# Substitutions in a minibinder against Gar1

The binder covered a patch of β-strands and adjoining loops on Gar1, an H/ACA RNA-protein complex protein from Ignisphaera. This surface combined aliphatic and aromatic side chains with an aspartate, a polar loop and backbone available for hydrogen bonding.

Target sequence, possibly one domain of the protein: MVWQYCFCGVTSLTTKPLGSVIHVTKSNYVIVKLSESHELPHVGVEVVNANNEVIGKVIDIIGPTAQPFAVIKPLKHTVTSLLKPTSFLFYRIPRKSGKKGRRHEL

Starting 71-residue minibinder: GLNVLPVPEPSFRKDLPDILEFFFRIVKEQILKTRPDRVRILFRRFSGGKWRLVKEKEYPASEFLRFINNQ

Here is the predicted structure of the unmutated complex.
């Protein structure tokens, strides 16, 4: 049986830690203290909670370079009412490996 | 020492003062904590799939603190 192969390629998403919610502004933007990472999330990346539920998208990165913060635009106002200080969020990026063995083998 | 601080791109967004208020608060806290001589503000914009440095300005920390406190 040589037909088994993994379809976790070009359409899969890589989930990375973003950080902890520390503030929601009066205009309903979510401020996240970024975790220790050498990579800044891209503008437009999708932000999810631990249950893989979508929160919104990153629109900006602000603050000290040693401790950056992400500004998140929520999908809708009701999303922010469920966030508490210290809620930990994640972001999703498409995996661009491209060269997945999608070929059906023999 | 020297601190490097990205700032949101100026825009016509009505919520910019709200975000700036938070930004100034964290900058003030960082200055008081680390006691740098100077503060360097980086203006970054996201374009072409990456963050790009658009402008950079440097101020004495005491001058920047006075600016923040007068806001």
């Amino acid at each position: 049986m040589v037909w088994q192969y993994c379809f976790c390629g070009v359409t899969s998403l890589t989930t990375k830690p973003l950080g902890s919610v520390i503030h929601v502004t009066k205009s309903n933007y979510v401020i996240v203290k970024l975790s220790e990472s050498h990579e800044l999330p891209h503008v437009g990346v999708e932000v999810v909670n631990a249950n893989n539920e979508v929160i919104g998208k990153v629109i900006d990165i602000i603050g000290p370079t040693a401790q950056p913060f992400a500004v998140i635009k929520p999908l809708k106002h009701t999303v922010t009412s469920l966030l508490k200080p210290t809620s930990f969020l994640f972001y999703r990026i498409p995996r661009k490996s491209g060269k997945k063995g999608r070929r059906h083998e023999l | 020492g020297l601190n490097v601080l990205p700032v949101p791109e100026p825009s016509f967004r009505k919520d910019l003062p709200d975000i700036l208020e938070f930004f100034f608060r964290i900058v003030k806290e960082q200055i008081l904590k680390t006691r740098p001589d100077r503060v360097r503000i980086l203006f970054r914009r996201f374009s072409g799939g990456k963050w790009r440095l658009v402008k950079e300005k440097e101020y004495p920390a005491s001058e920047f603190l006075r600016f923040i406190n007068n806001q």

Every structure, and every verdict on binding, came from computation rather than measurement. Each mutant was compared with its parent, the best design up to that point.

## D18N

Against the parent, the D18N mutant tied on predicted affinity. Asp18, in the binder's first helix, had hydrogen-bonded to target Thr25 and the backbone of Lys26 and Ser27. Neutral asparagine only grazed Lys26. New contacts between the binder's first strand and target Gly63 and Thr65 may have compensated. Asp18 stayed.

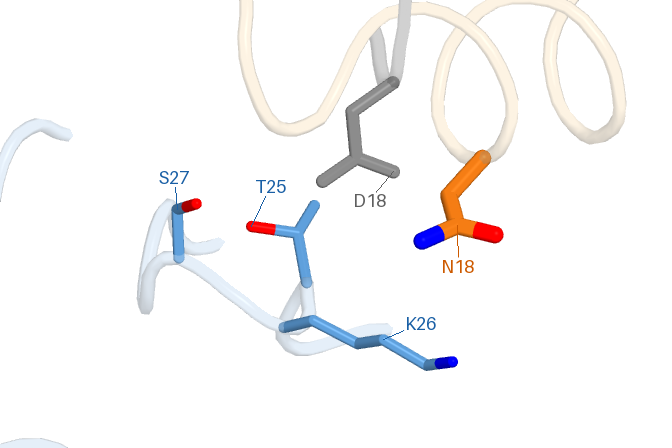
D18N near target Thr25, Lys26 and Ser27, with the old side chain gray, the new one orange and target residues blue. Dashes in these pictures mark polar contacts in a single prediction; the text goes by what most predictions agree on, which may be fewer bonds.

## E9M

The way I see it, E9M was a gain for predicted binding. The binder's loop glutamate had made no lasting contact, and methionine just brushed target Ile62, while binder Phe22 lost its packing there. Removing a negative charge near a hydrophobic surface may have helped, but the contacts explained little. Met9 was carried forward.

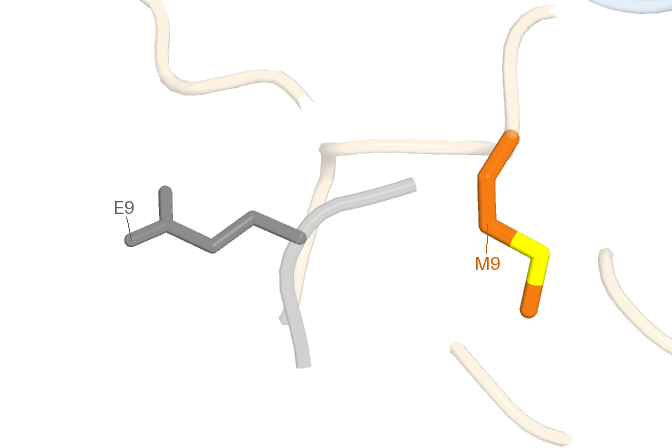
E9M, with the old binder overlaid on the new pose and no target residue near enough to draw.

## F12K

F12K left predicted affinity essentially as it was. Phe12, in the same binder loop, had packed against target Tyr29 and Ile59 and made a backbone hydrogen bond to Asp60. Lysine kept none of this, suggesting that those contacts were dispensable in this parent. It was not adopted.

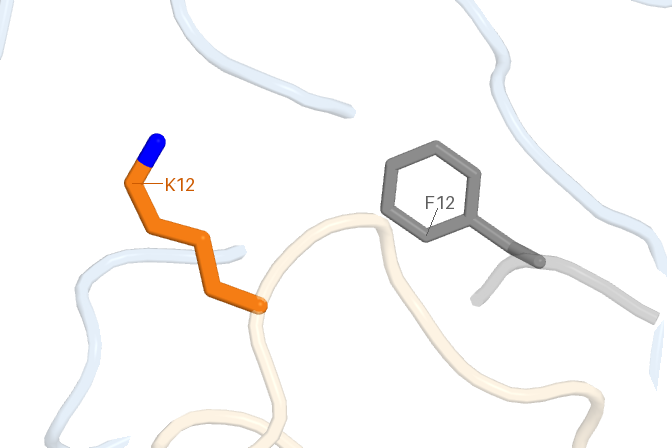
F12K, with the old binder overlaid on the new pose and no target residue in range.

## R13L

Put simply, R13L was predicted to make the binder stick less tightly. Binder Arg13 had formed a salt bridge with target Asp60 in the starting design, but neither it nor leucine held a steady contact here. Longer-range attraction or loop shape might have mattered, and arginine stayed.

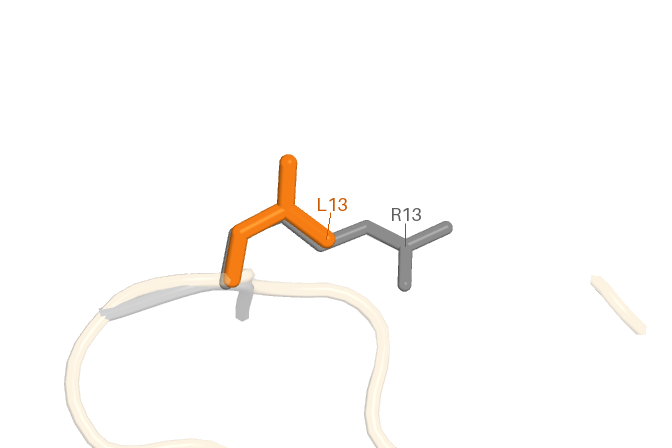
R13L, with no target residue close enough to show.

## F46K

Applied to the parent, F46K was computed to be roughly binding-neutral. Phe46, on the binder's second strand, had rested against target Val43, and lysine did likewise. Its methylene chain could plausibly stand in for the ring at this contact. The parent was retained.

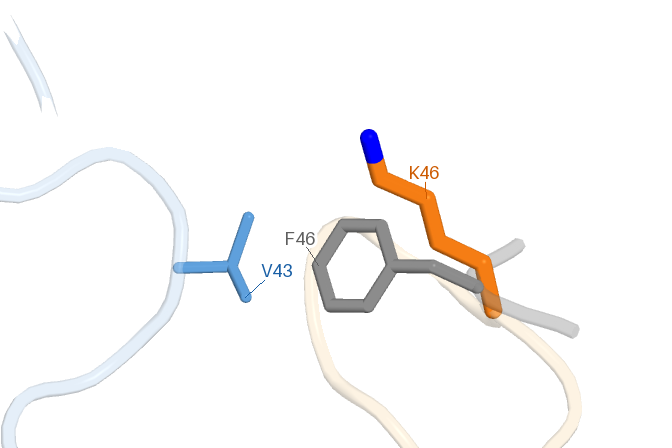
F46K beside target Val43.

## M9F

The M9F mutant came out about level with the parent on predicted affinity. Like methionine, phenylalanine only skimmed target Ile62, although binder Phe12 gained packing on Asp60. With so little surface engaged, a larger hydrophobe apparently had nothing to add. Met9 remained.

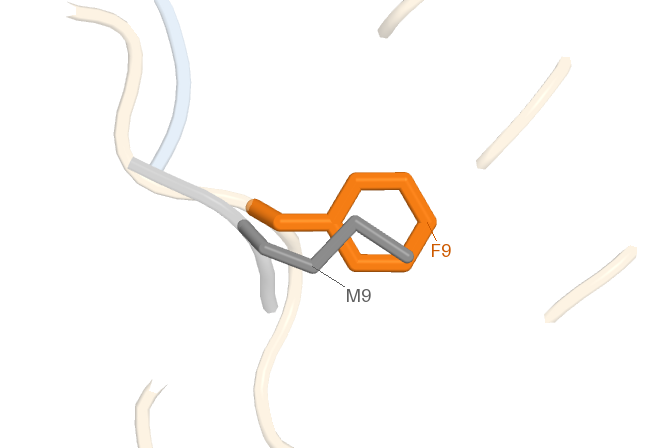
M9F, with no target residue near enough to draw.

## W51Y

As I read it, W51Y was a non-event for predicted binding. Trp51, on the binder's third strand, had packed against target Val43 and Asp60. Tyrosine instead leaned on His42 and hydrogen-bonded to the Pro41 backbone. This looked like an even trade, and tryptophan stayed.

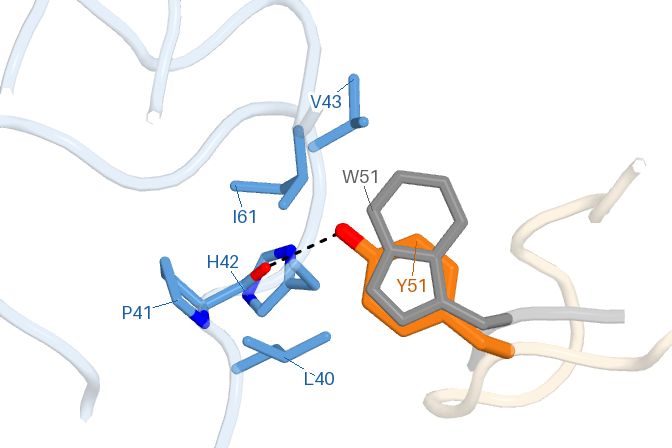
W51Y near target Leu40, Pro41, His42, Val43 and Ile61, with the old binder overlaid on the new pose.

## F12W

F12W left computed affinity about the same. Tryptophan, like lysine earlier, lost the binder loop's hold on target Tyr29, Ile59 and Asp60 at this position. Two such different replacements giving ties suggested a permissive site. Phe12 was kept.

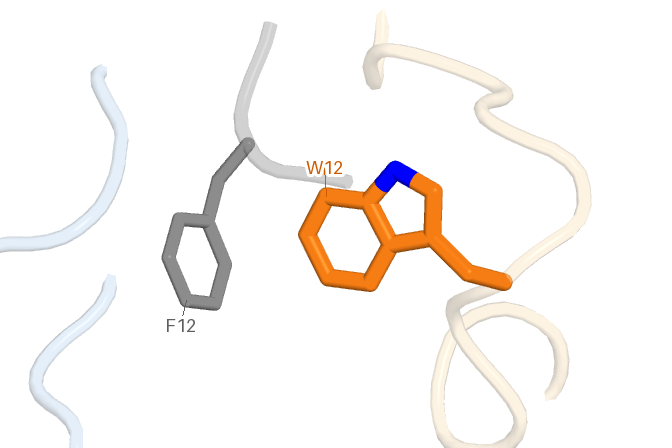
F12W, with the old binder overlaid on the new pose and no target residue in range.

## I26L

In short, I26L was expected to make the binder hold less tightly. From the first helix, Ile26 had reached both Pro64 and Phe69 of the target. Leucine kept only Phe69, though binder Phe22 regained Ile62. The two side chains are isomers, so branching at the β-carbon probably suited this spot better. Ile26 stayed.

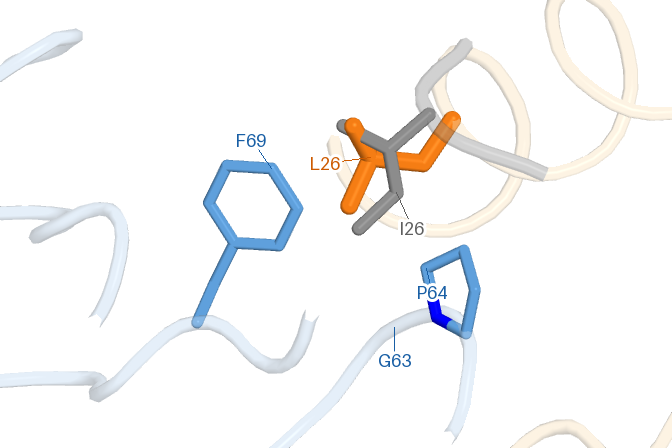
I26L beside target Gly63, Pro64 and Phe69.

## V4I

Applied to the parent, V4I favored binding in the prediction. Val4, on the binder's first strand, had no steady contact in that parent, whereas the longer isoleucine packed on target Gly63. Glycine leaves its backbone accessible to a neighboring side chain.

The pose also shifted. Binder Leu2 reached target Pro64, Asn3 hydrogen-bonded to Thr65 and Leu5 met Pro68, while Asp15 released Tyr29 and Trp51 left Val43. The benefit may have come from reseating the whole strand. This mutant became the parent.

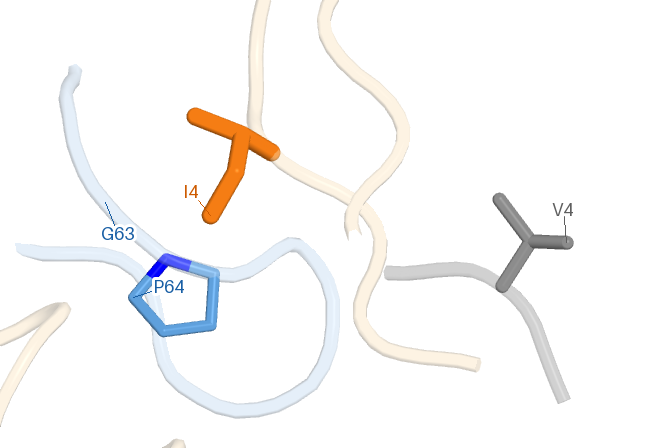
V4I near target Gly63 and Pro64, with the old binder overlaid on the new pose.

## R13L on the V4I parent

Against the new parent, R13L lost on predicted affinity. Again neither side chain at this loop position touched the target steadily, and binder Ile26 even gained packing on target Pro64. The contacts left the penalty unexplained, and Arg13 remained.

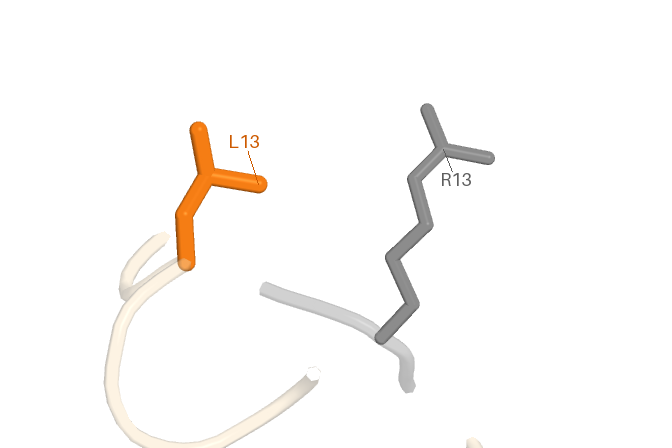
R13L, with the old binder overlaid on the new pose and no target residue close enough to show.

## L5S

To my eye, L5S was a large loss for predicted binding. Binder Leu5 had packed against target Ile61, Ile62, Thr65 and Pro68 while its backbone paired with Gly63. Small, polar serine barely reached Gly63. The pose moved, and binder Leu2 and Asn3 lost contacts too. Leucine had probably anchored the strand, and it was kept.

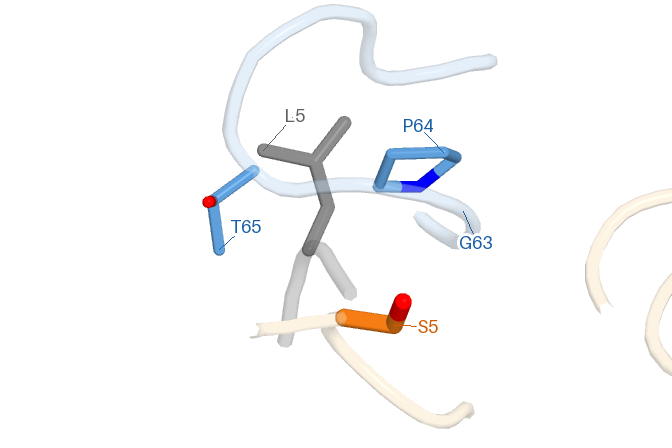
L5S near target Gly63, Pro64 and Thr65, with the old binder overlaid on the new pose.

## P6E

P6E sharply weakened predicted affinity. Pro6, in the binder's first strand, had only grazed target Ile61. Glutamate paired its backbone with Thr65 in a shifted pose, where binder Asn3 lost that role and Leu2 left Pro64. Losing proline's rigidity or adding charge beside a hydrophobic surface could have been responsible. Pro6 stayed.

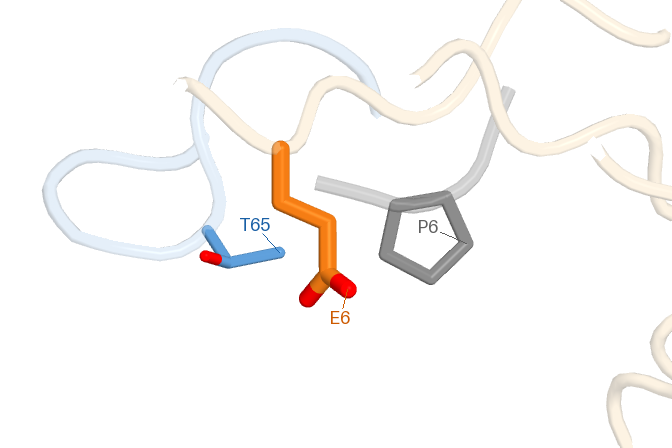
P6E beside target Thr65, with the old binder overlaid on the new pose.

## I19V

Put simply, I19V was predicted to make this parent stick far less tightly. At this first-helix position, both side chains packed on target Tyr29 and Val71, so local contacts did not explain the drop. The pose shifted, with binder Leu2 and Asn3 releasing target Pro64 and Thr65, while Pro10 reached Ile62 and Ser11 reached Asp60. The substitution was set aside.

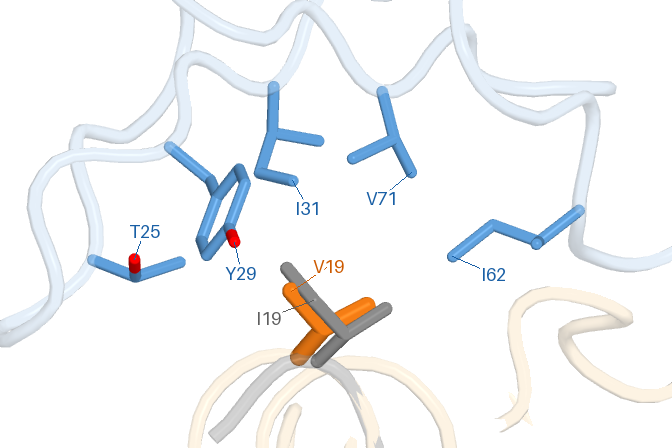
I19V among target Thr25, Tyr29, Ile31, Ile62 and Val71.

## R44F

In the model, R44F strongly disfavored binding. Arg44, on the binder's second strand, had formed a salt bridge with target Asp60. Phenylalanine could not replace that charge pairing and found no steady contact. Binder Leu2, Asn3 and Leu5 also lost contacts, so the cost may have extended beyond the salt bridge. Arginine was retained.

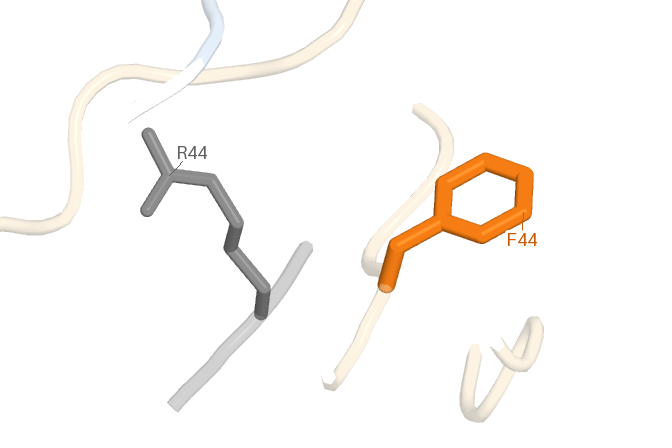
R44F, with the old binder overlaid on the new pose and no target residue in range.

## P8I

Against the parent, the P8I mutant won on predicted affinity. Pro8, in the binder's first strand, had barely met target Asp60. Isoleucine packed against it and made a backbone hydrogen bond to it. Unlike proline, isoleucine has a backbone NH and favors β-strands, either of which may have helped.

Binder Val7, Met9 and Arg13 also gained contacts with target Ile62, Ile59 and Tyr29, respectively, while Leu2, Asn3 and Leu5 lost some. Ile8 was carried forward.

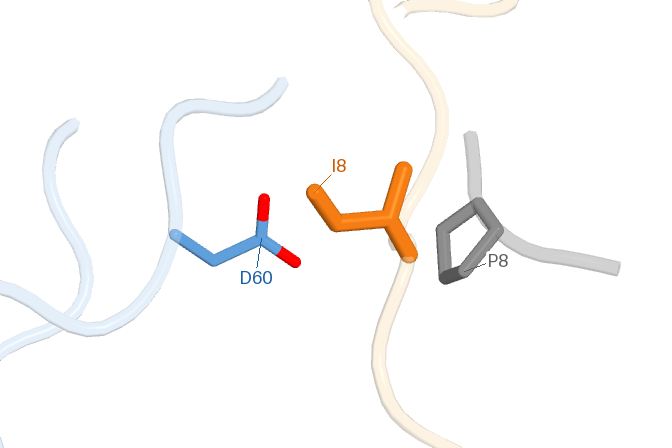
P8I beside target Asp60.

## I19V on the P8I parent

The way I see it, I19V was a gain for predicted binding here. Valine again preserved packing on target Tyr29 and Val71, and the pose again shifted. Binder Pro6 replaced Asn3 as the backbone partner of target Thr65, and Val7 replaced Ile4 against Gly63.

The two parents that received I19V differed only at position 8. In the shifted pose, Ile8 paired its backbone with target Gly63 and packed on Ile61, Ile62 and Thr65, much as Leu5 once had. I inferred that the new alignment paid off with isoleucine available to fill that site. Val19 was kept.

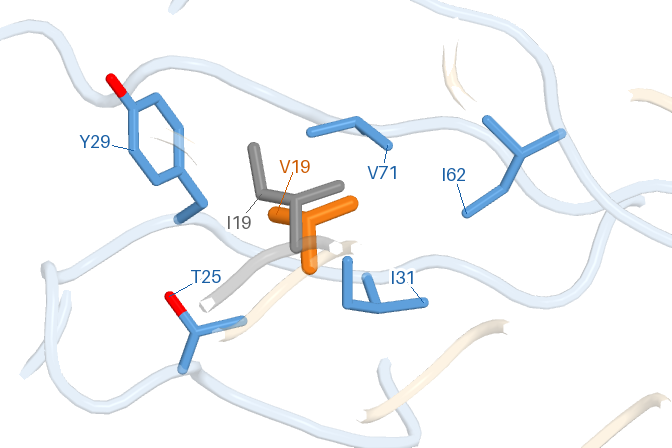
I19V in the P8I parent, among target Thr25, Tyr29, Ile31, Ile62 and Val71.

## The final design

The best design combined V4I, P8I, E9M and I19V. It was predicted to bind far better than the start, with a confidently modelled interface.

Final sequence: GLNILPVIMPSFRKDLPDVLEFFFRIVKEQILKTRPDRVRILFRRFSGGKWRLVKEKEYPASEFLRFINNQ

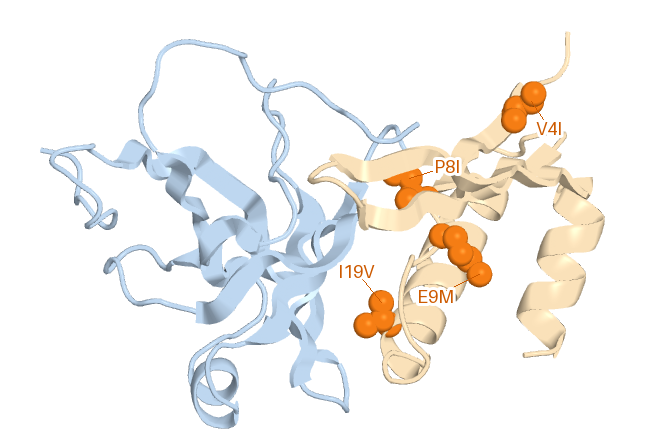
The final complex, with the target pale blue, the binder pale orange and side chains that differ from the start as orange spheres.

## What Gar1 wanted from a binder

The predictions favored a binder strand paired with the backbone of target Gly63 and Thr65, with a branched hydrophobe against Ile61 and Ile62. Leu5 supplied that anchor earlier and Ile8 in the final pose. Ile4 and Met9 helped when introduced but were not among the final contacts.

The binder helix supplied the other hydrophobic face: Val19 on target Tyr29 and Val71, aromatic Phe22 on Ile22, His23, Ile31 and Phe69, and β-branched Ile26 on Pro64 and Phe69. Binder Asp18 hydrogen-bonded to the target's Thr25 to Ser27 stretch, though asparagine was tolerated. Binder positions 12, 46 and 51 also accepted the alternatives tried.

The predictions argued against a small polar anchor, glutamate at binder position 6, leucine at 26, and hydrophobic replacements for Arg13 or Arg44. They favored valine at 19 only once Ile8 was present, so helix and strand were best judged together.